The target is a DUF4259 domain-containing protein from Corynebacterium: MSGWEAEVFEVESNIDLLDELADLDSESIVEEVSDLVRIAAEQGAQAEEQDNAQLAATLLAIWAGAPFSDRELAQDYPFILGLRGRGEEDIREIAAGLLEQVESDEDLDAYIEALS

The starting binder is a nanobody of 125 residues: QVQLQESGGGTVQPGGSLKLSCSAAPERFSSIRSAGWFRQAPGQEREFVAGIRWLAGSTYYADSVKGRFTISRDNAMNAVYLQMNSVKAEDTAVYYCAAGKRLVLVGALELYDYWGQGTQVTVSS

Predicted starting complex, target first:
């Protein structure tokens, strides 16, 4: 498990977002995750919004091929791994930009490279 | 369709408190993904104040009101509230209740599908 995986997926506001997404069908999950990234890039985000945008960008990275190792979360939220291949190229570029701006001690290269 | 109705507006002194309420009909808030409060002062653009994701209960606040205002929901009463504490002259505005079927982040007016008619809050010095 990467340090970034633990950092982003264990934030309370992000667990709340995962619960919201779990109620949606696959197409709606992709749409909501994509819009979270797009809106954050266009309008900025602070506090819980920034946490949610970082989770959304990380999900897009995982769907683009980045690793994810938390078996319990993958069982609780099957869409984390189940939507691999999803995500439009323009949204992936925006997600990479958001992750490049993250101030963390953790290495995000695998996620940013998957989005590229 | 959803029709939103605000109540609780009025005149309040600086430093005082006021509670706004918003009810929905015929559709309940529980069939809506998000609800929020926006405000508009004369000559200004409508701005985000606070939002809540209905199912998870996650709340979001504009920086200008954080720590002073609290958004909450009550599923039994089919309502969303805005508790305004430590009000300032800058809080004078028409306050609008909004609701949407999308998971909405701060400031995304176009993602809210339903709007109330607004209720005036005046902070008089």
């Amino acid at each position: 498990m990467s340090g970034w995986e633990a950092e982003v997926f264990e934030v309370e506001s992000n667990i709340d977002l995962l619960d919201e997404l779990a109620d949606l069908d696959s197409e709606s999950i992709v749409e909501e995750v994509s819009d979270l990234v797009r809106i954050a890039a266009e309008q900025g985000a602070q506090a819980e919004e920034q946490d949610n945008a970082q989770l959304a960008a990380t999900l897009l990275a995982i769907w683009a091929g980045a690793p994810f190792s938390d078996r319990e979360l993958a069982q609780d939220y099957p869409f984390i791994l189940g939507l691999r291949g999803r995500g439009e190229e323009d949204i992936r570029e925006i997600a990479a930009g958001l992750l490049e701006q993250v101030e963390s001690d953790e290495d995000l290269d695998a996620y940013i490279e998957a989005l590229s | 369709q959803v029709q939103l109705q605000e109540s609780g507006g009025g005149t309040v002194q600086p430093g005082g408190s006021l509670k706004l309420s918003c009810s929905a009909a015929p559709e309940r808030f529980s069939s809506i993904r998000s609800a929020g409060w926006f405000r508009q002062a004369p000559g200004q653009e409508r701005e985000f104040v606070a939002g809540i994701r209905w199912l998870a209960g996650s709340t979001y606040y504009a920086d200008s009101v954080k720590g002073r205002f609290t958004i909450s929901r009550d599923n039994a009463m089919n309502a969303v509230y805005l508790q305004m504490n430590s009000v300032k002259a800058e809080d004078t505005a028409v306050y609008y209740c909004a609701a949407g079927k999308r998971l909405v982040l701060v400031g995304a007016l176009e993602l809210y599908d339903y709007w109330g008619q607004g209720t005036q809050v005046t902070v008089s010095s």

The site is largely helical and strongly acidic, with a hydrophobic patch around target Leu36 and Ile39. The nanobody meets it mainly through its CDR2 and CDR3 loops. Residues are numbered sequentially along each chain, not by an antibody scheme. All structures and effects on binding are computed rather than measured.

## Round 1: L103I

In CDR3, Leu103 rests against target Glu20 and Glu32, its backbone hydrogen-bonded to the latter. Relative to the start, L103I is predicted to benefit binding and becomes the running best. Isoleucine keeps these contacts, while binder Arg53 gains a salt bridge to Glu20 and CDR2 loses hydrogen bonds to target Glu20 and Asp16. This mixed exchange does not clearly explain the gain.

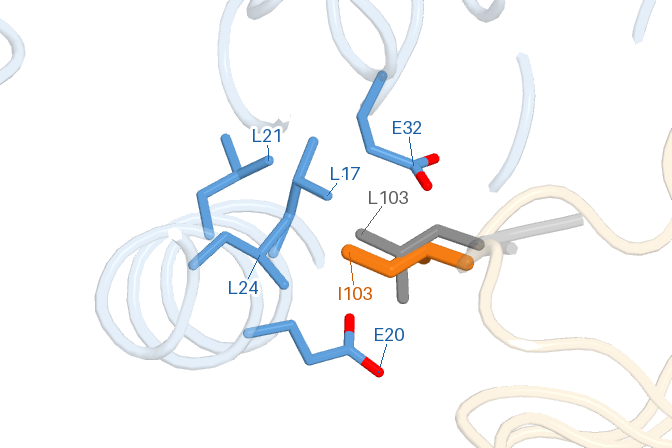
L103I beside target Glu20 and Glu32, with the old side chain gray, the new one orange and target residues blue. The close-ups each come from a single predicted structure, whose polar contacts are dashed; only those that persist from model to model count as bonds in the text.

## Round 2: Y60G/V104P

Binder Tyr60 lies against target Glu49, and Val104 against target Leu36 and Ile39. In this variant, the predicted hold on the target is far weaker. No reliable pose emerges; losing the ring or constraining CDR3 with proline could each be responsible.

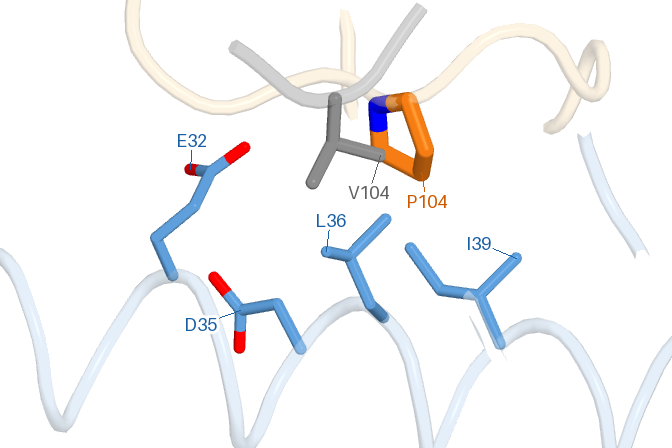
V104P beside target Leu36 and Ile39.

## Round 3: L55N/I103K

Binder Leu55 grazes target Glu20 and Asp23, while Ile103 contacts target Glu20 and Glu32. With both replaced, the nanobody is modeled to bind much more loosely. Its placement is uncertain, but a positive charge apparently does not offset the loss of these aliphatic side chains.

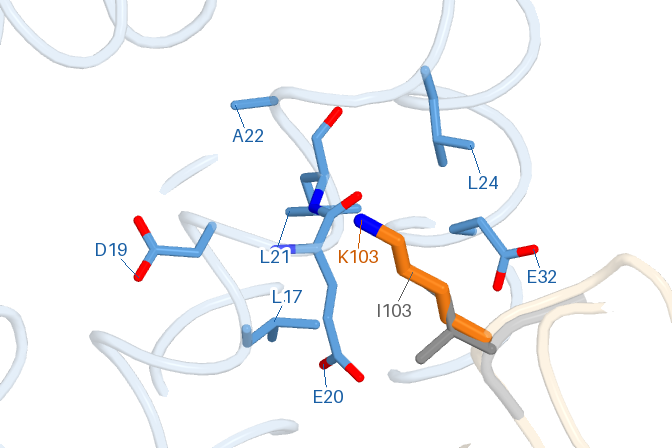
I103K, overlaid on the earlier pose, near target Glu20, Leu21 and Glu32.

## Round 4: R33I/S58K

Arg33 in CDR1 forms a salt bridge with target Asp23, and Ser58 in CDR2 brushes target Glu48. As modeled, the pair appears to impair binding. The new contacts cannot be assigned, although isoleucine necessarily forfeits the salt bridge.

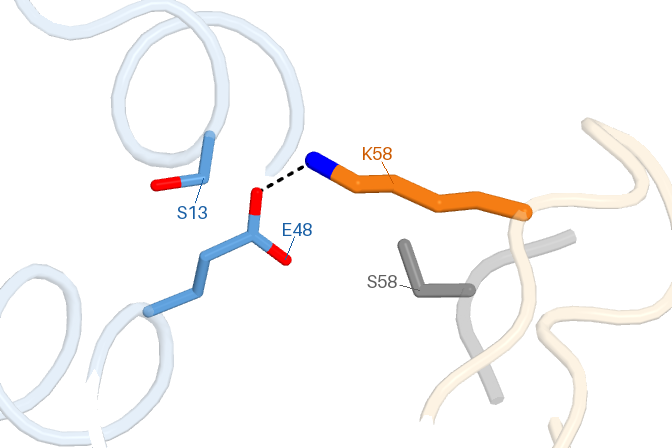
S58K with target Ser13 and Glu48.

## Round 5: R102L

Arg102 in CDR3 forms salt bridges with target Glu31, Glu32 and Asp35. Carrying R102L, the nanobody is expected to bind far less readily. It has no dependable pose, plausibly because leucine cannot pair with the carboxylate cluster that anchors the loop.

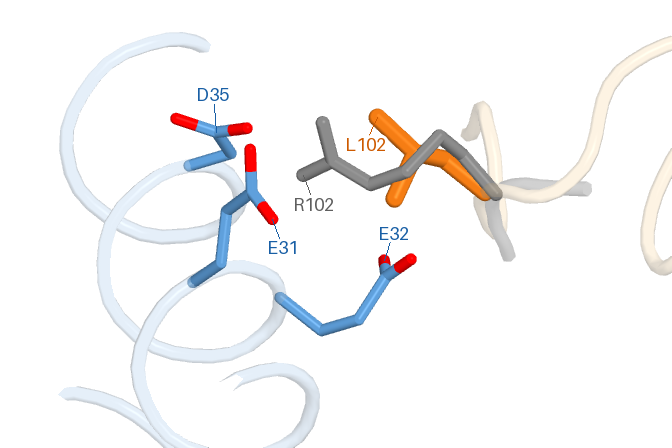
R102L, overlaid on the earlier pose, facing target Glu31, Glu32 and Asp35.

## Round 6: R33Y

Here binder Arg33, the partner of target Asp23, changes alone. Given R33Y, diminished binding is expected. The geometry is unresolved, but a neutral phenol is probably a poor substitute for a charge pair.

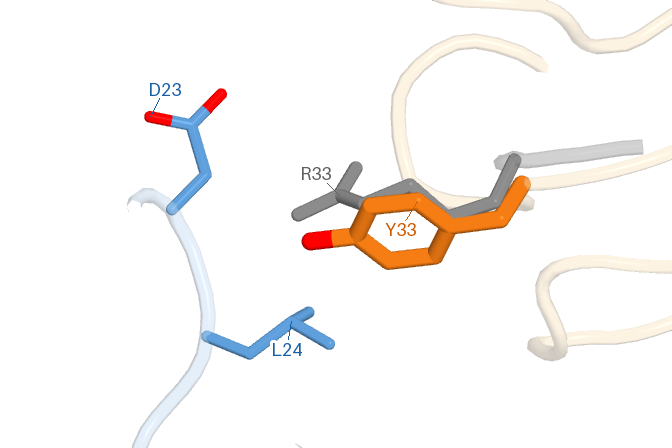
R33Y beside target Asp23 and Leu24.

## Round 7: R102K/I103L

Binder Arg102 and Ile103 both engage target Glu32, with the arginine also reaching Glu31 and Asp35. These conservative mutations are predicted to be highly detrimental, and yield no trustworthy pose. Reversing round 1 presumably costs something, but the larger loss suggests that lysine cannot span the acidic cluster as arginine's broad guanidinium group does.

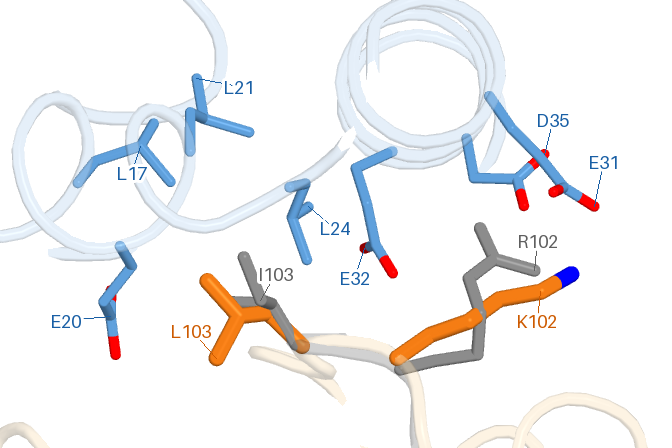
R102K/I103L, overlaid on the earlier pose, with target Glu20, Glu31, Glu32 and Asp35.

## Round 8: I103F/V104T

Binder Ile103 sits against target Glu20 and Glu32, and Val104 against the hydrophobic patch. The variant's computed hold is weaker. Without a settled pose, crowding by phenylalanine and misplaced polarity from threonine both remain possible causes.

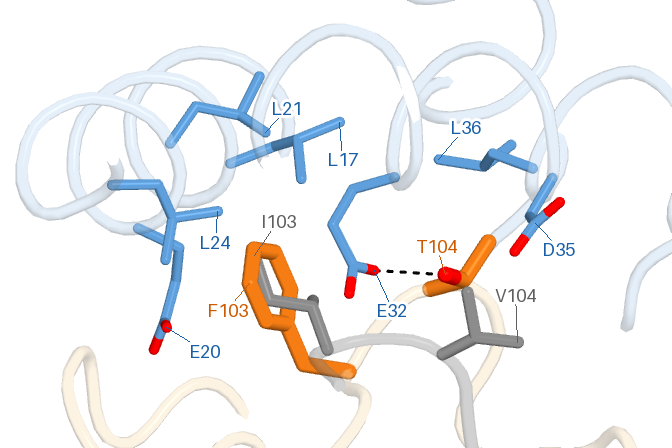
I103F/V104T near target Glu20, Glu32 and Leu36.

## Round 9: A56L

Ala56 in CDR2 makes only glancing contact with target Asp16 and Glu20. With leucine here, the nanobody is predicted to bind more loosely. The contacts are uncertain; the longer side chain may fit poorly against the helix.

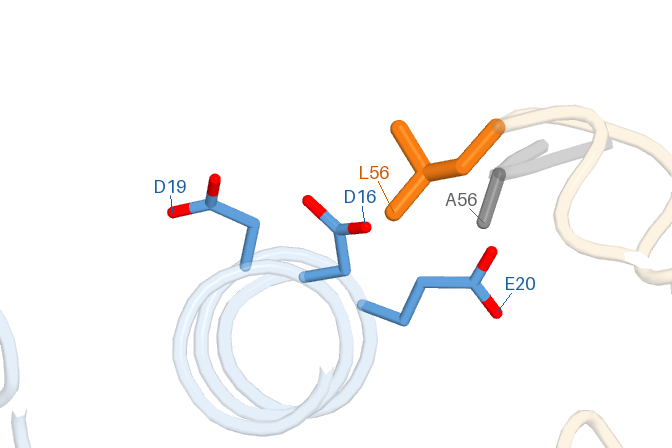
A56L beside target Asp16, Asp19 and Glu20.

## Round 10: R102L/G107N

Binder Arg102 pairs with the target's acidic cluster, while Gly107 skims target Gln43. The modeled combination appears to impair binding severely and leaves the pose undefined. R102L did likewise alone, so little can be inferred about the asparagine.

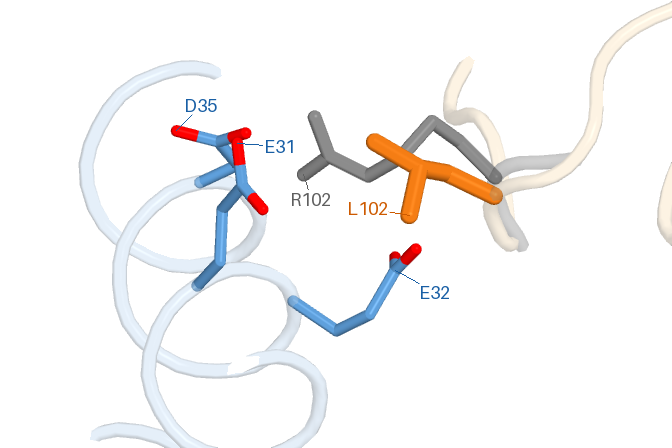
R102L from this pair, overlaid on the earlier pose, with target Glu31, Glu32 and Asp35.

## Round 11: A56D

Binder Ala56, just within reach of target Asp16 and Glu20, becomes aspartate. The nanobody is now expected to bind less readily. Repulsion between carboxylates is a reasonable explanation, though no firm pose supports it.

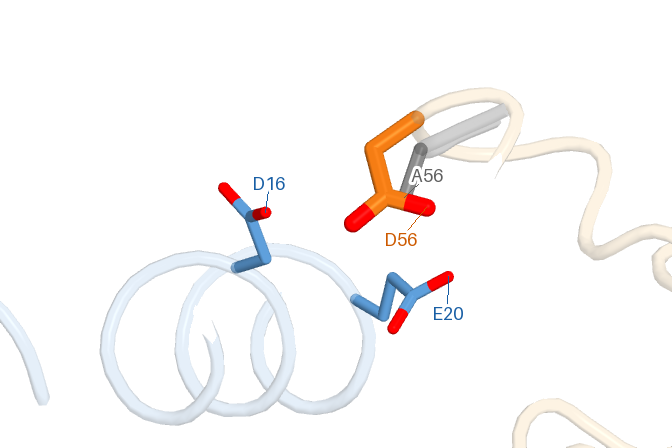
A56D, overlaid on the earlier pose, near target Asp16 and Glu20.

## Round 12: I103L/A108F

Binder Ile103 contacts target Glu20 and Glu32, and Ala108 lightly touches target Ile39 and Gln43. Given both mutations, predicted binding is diminished, and the running best still carries only L103I. The pose is unclear, and the return to leucine could itself account for the loss.

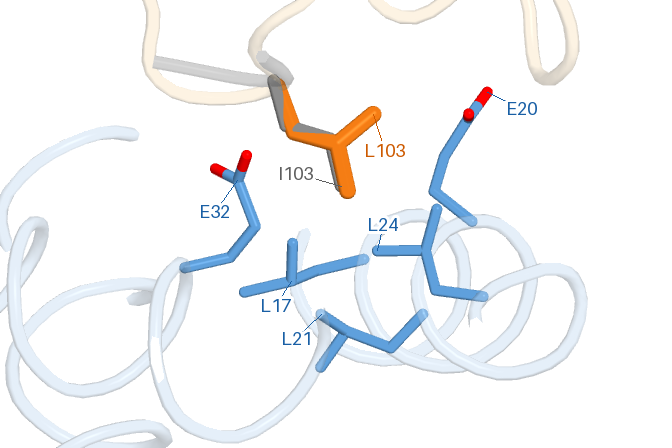
I103L among target Glu20, Leu21 and Glu32.

## Round 13: Y60F/G107S

Binder Tyr60 leans on target Glu49, while Gly107 scarcely reaches target Gln43. The pair is predicted to be highly beneficial and joins the running best. Phe60 lies against target Glu48 and Glu49, and Ser107 meets target Gln46 while hydrogen-bonding to Glu49 through both backbone and side chain.

Elsewhere, binder Phe48 reaches Gln46, and the backbones of binder Leu55 and Ala56 regain their bonds to target Glu20, which loses its salt bridge with Arg53. Serine's small hydroxyl group may secure CDR3, but its contribution cannot be separated from that of Y60F.

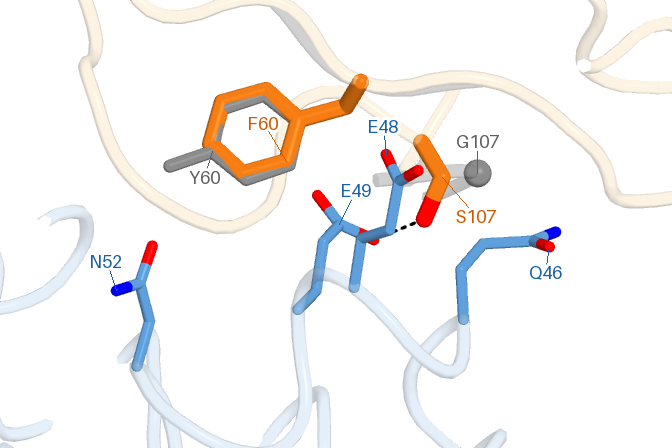
Y60F/G107S, with the old binder overlaid on the new pose, near target Gln46, Glu48 and Glu49.

## Round 14: A56V/V104G

Binder Ala56 now contacts target Asp16 and Glu20. Val104 touches target Glu32, Asp35 and Leu36, with a backbone hydrogen bond to Glu32. The variant's predicted hold is stronger, and both mutations are carried forward.

Val56 keeps alanine's contacts and adds target Asp19. Gly104 retains little contact, while binder Glu110 settles against target Ile39, near the like charge of target Glu42. Valine may fill space that leucine overfills, or glycine may let CDR3 relax.

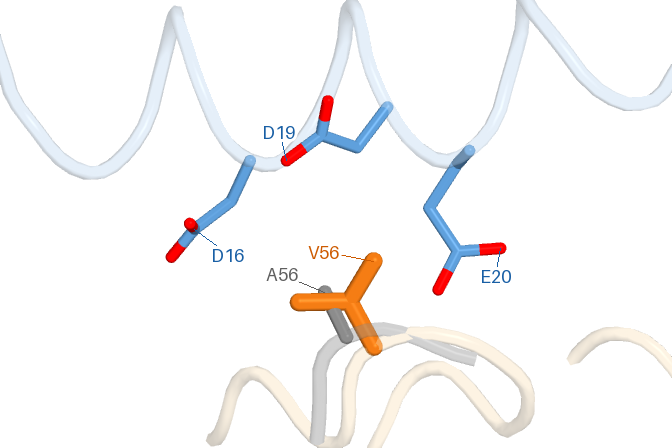
A56V beside target Asp16, Asp19 and Glu20.

## Round 15: V56F/V106K

Binder Val56 covers target Asp16, Asp19 and Glu20, and the Val106 backbone bonds to target Glu49. Modeled together, these mutations appear to impair binding greatly. Both positions keep their backbone bonds, but Phe56 loses Asp16 and binder Leu105 loses target Ala45. Either larger side chain might disturb the fit.

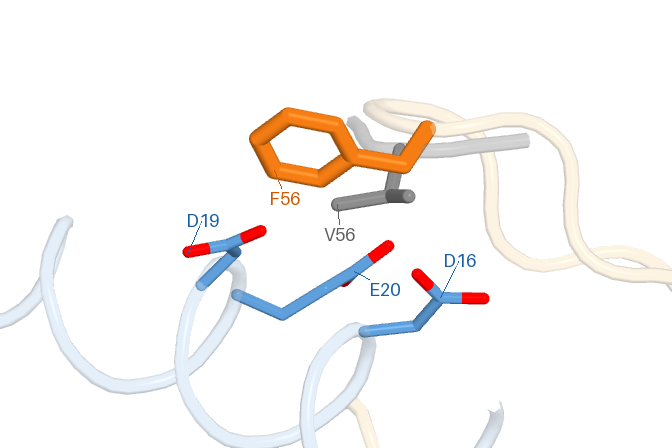
V56F beside target Asp16, Asp19 and Glu20.

## Round 16: R33G/R102S

Binder Arg33 pairs with target Asp23, and Arg102 with the acidic cluster. Without these arginines, the nanobody is predicted to bind far less readily. Gly33 makes no lasting contact, and Ser102 offers only a hydrogen bond to target Glu32. Binder Phe48 also leaves target Gln46, and Leu55 loses its bond to target Glu20. The missing salt bridges are the likeliest cause.

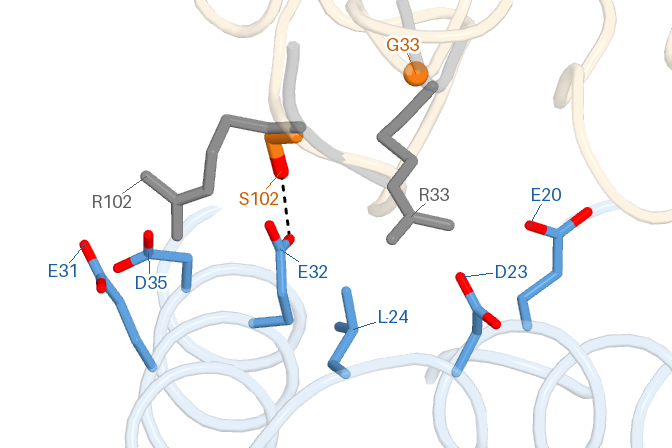
R33G/R102S with target Asp23, Glu31, Glu32 and Asp35.

## Round 17: L55I/R102L

Binder Leu55 lies against target Glu20 and Asp23, while Arg102 bridges the acidic cluster. Given this pair, sharply diminished binding is expected. Ile55 loses Asp23, Leu102 touches only target Glu32, and binder Phe48 leaves target Gln46. New links from binder Arg53 to target Glu49 and binder Glu110 to target Gln43 apparently cannot compensate, consistent with round 5.

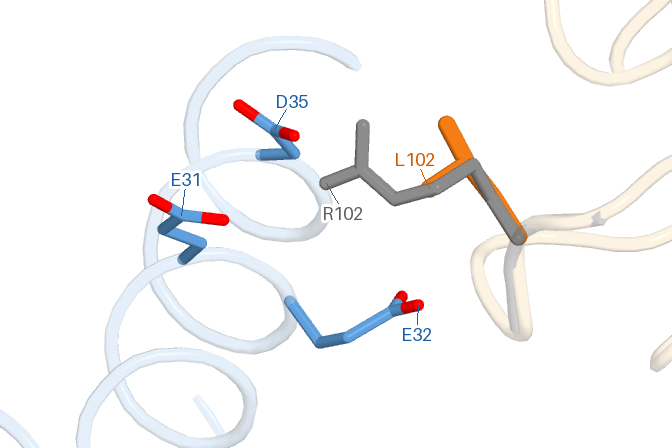
R102L beside target Glu31, Glu32 and Asp35.

## The resulting interface

The best design overall comes from round 14, carries A56V/Y60F/L103I/V104G/G107S, and is predicted to bind far better than the start, with a confidently modeled interface.

Its sequence is: QVQLQESGGGTVQPGGSLKLSCSAAPERFSSIRSAGWFRQAPGQEREFVAGIRWLVGSTFYADSVKGRFTISRDNAMNAVYLQMNSVKAEDTAVYYCAAGKRIGLVSALELYDYWGQGTQVTVSS

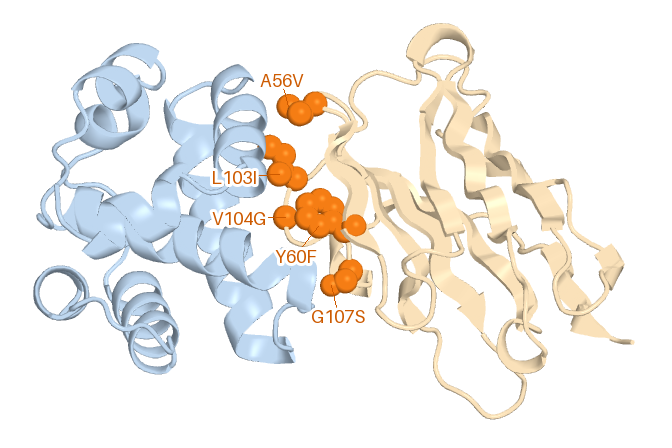
The final complex, with the target pale blue, the binder pale orange and side chains that differ from the start as orange spheres.

The predictions favor arginine at binder position 102, facing target Glu31, Glu32 and Asp35, and at position 33, facing target Asp23. Every variant replacing either fares worse. Isoleucine is preferred to leucine at binder position 103, while Leu105, never varied, covers the target's hydrophobic patch.

They also favor Phe60 with Ser107 around target Gln46, Glu48 and Glu49, and compact Val56 with flexible Gly104, although each combination is supported only as a pair. Leucine and aspartate are best avoided at binder position 56. Bulk at 56 or 103, proline at 104 and glycine at 60 are suspect on paired evidence. Despite the acidic surface, no variant introducing lysine improves predicted binding, which suggests that this target rewards well-placed arginines and closely fitting side chains more than positive charge alone.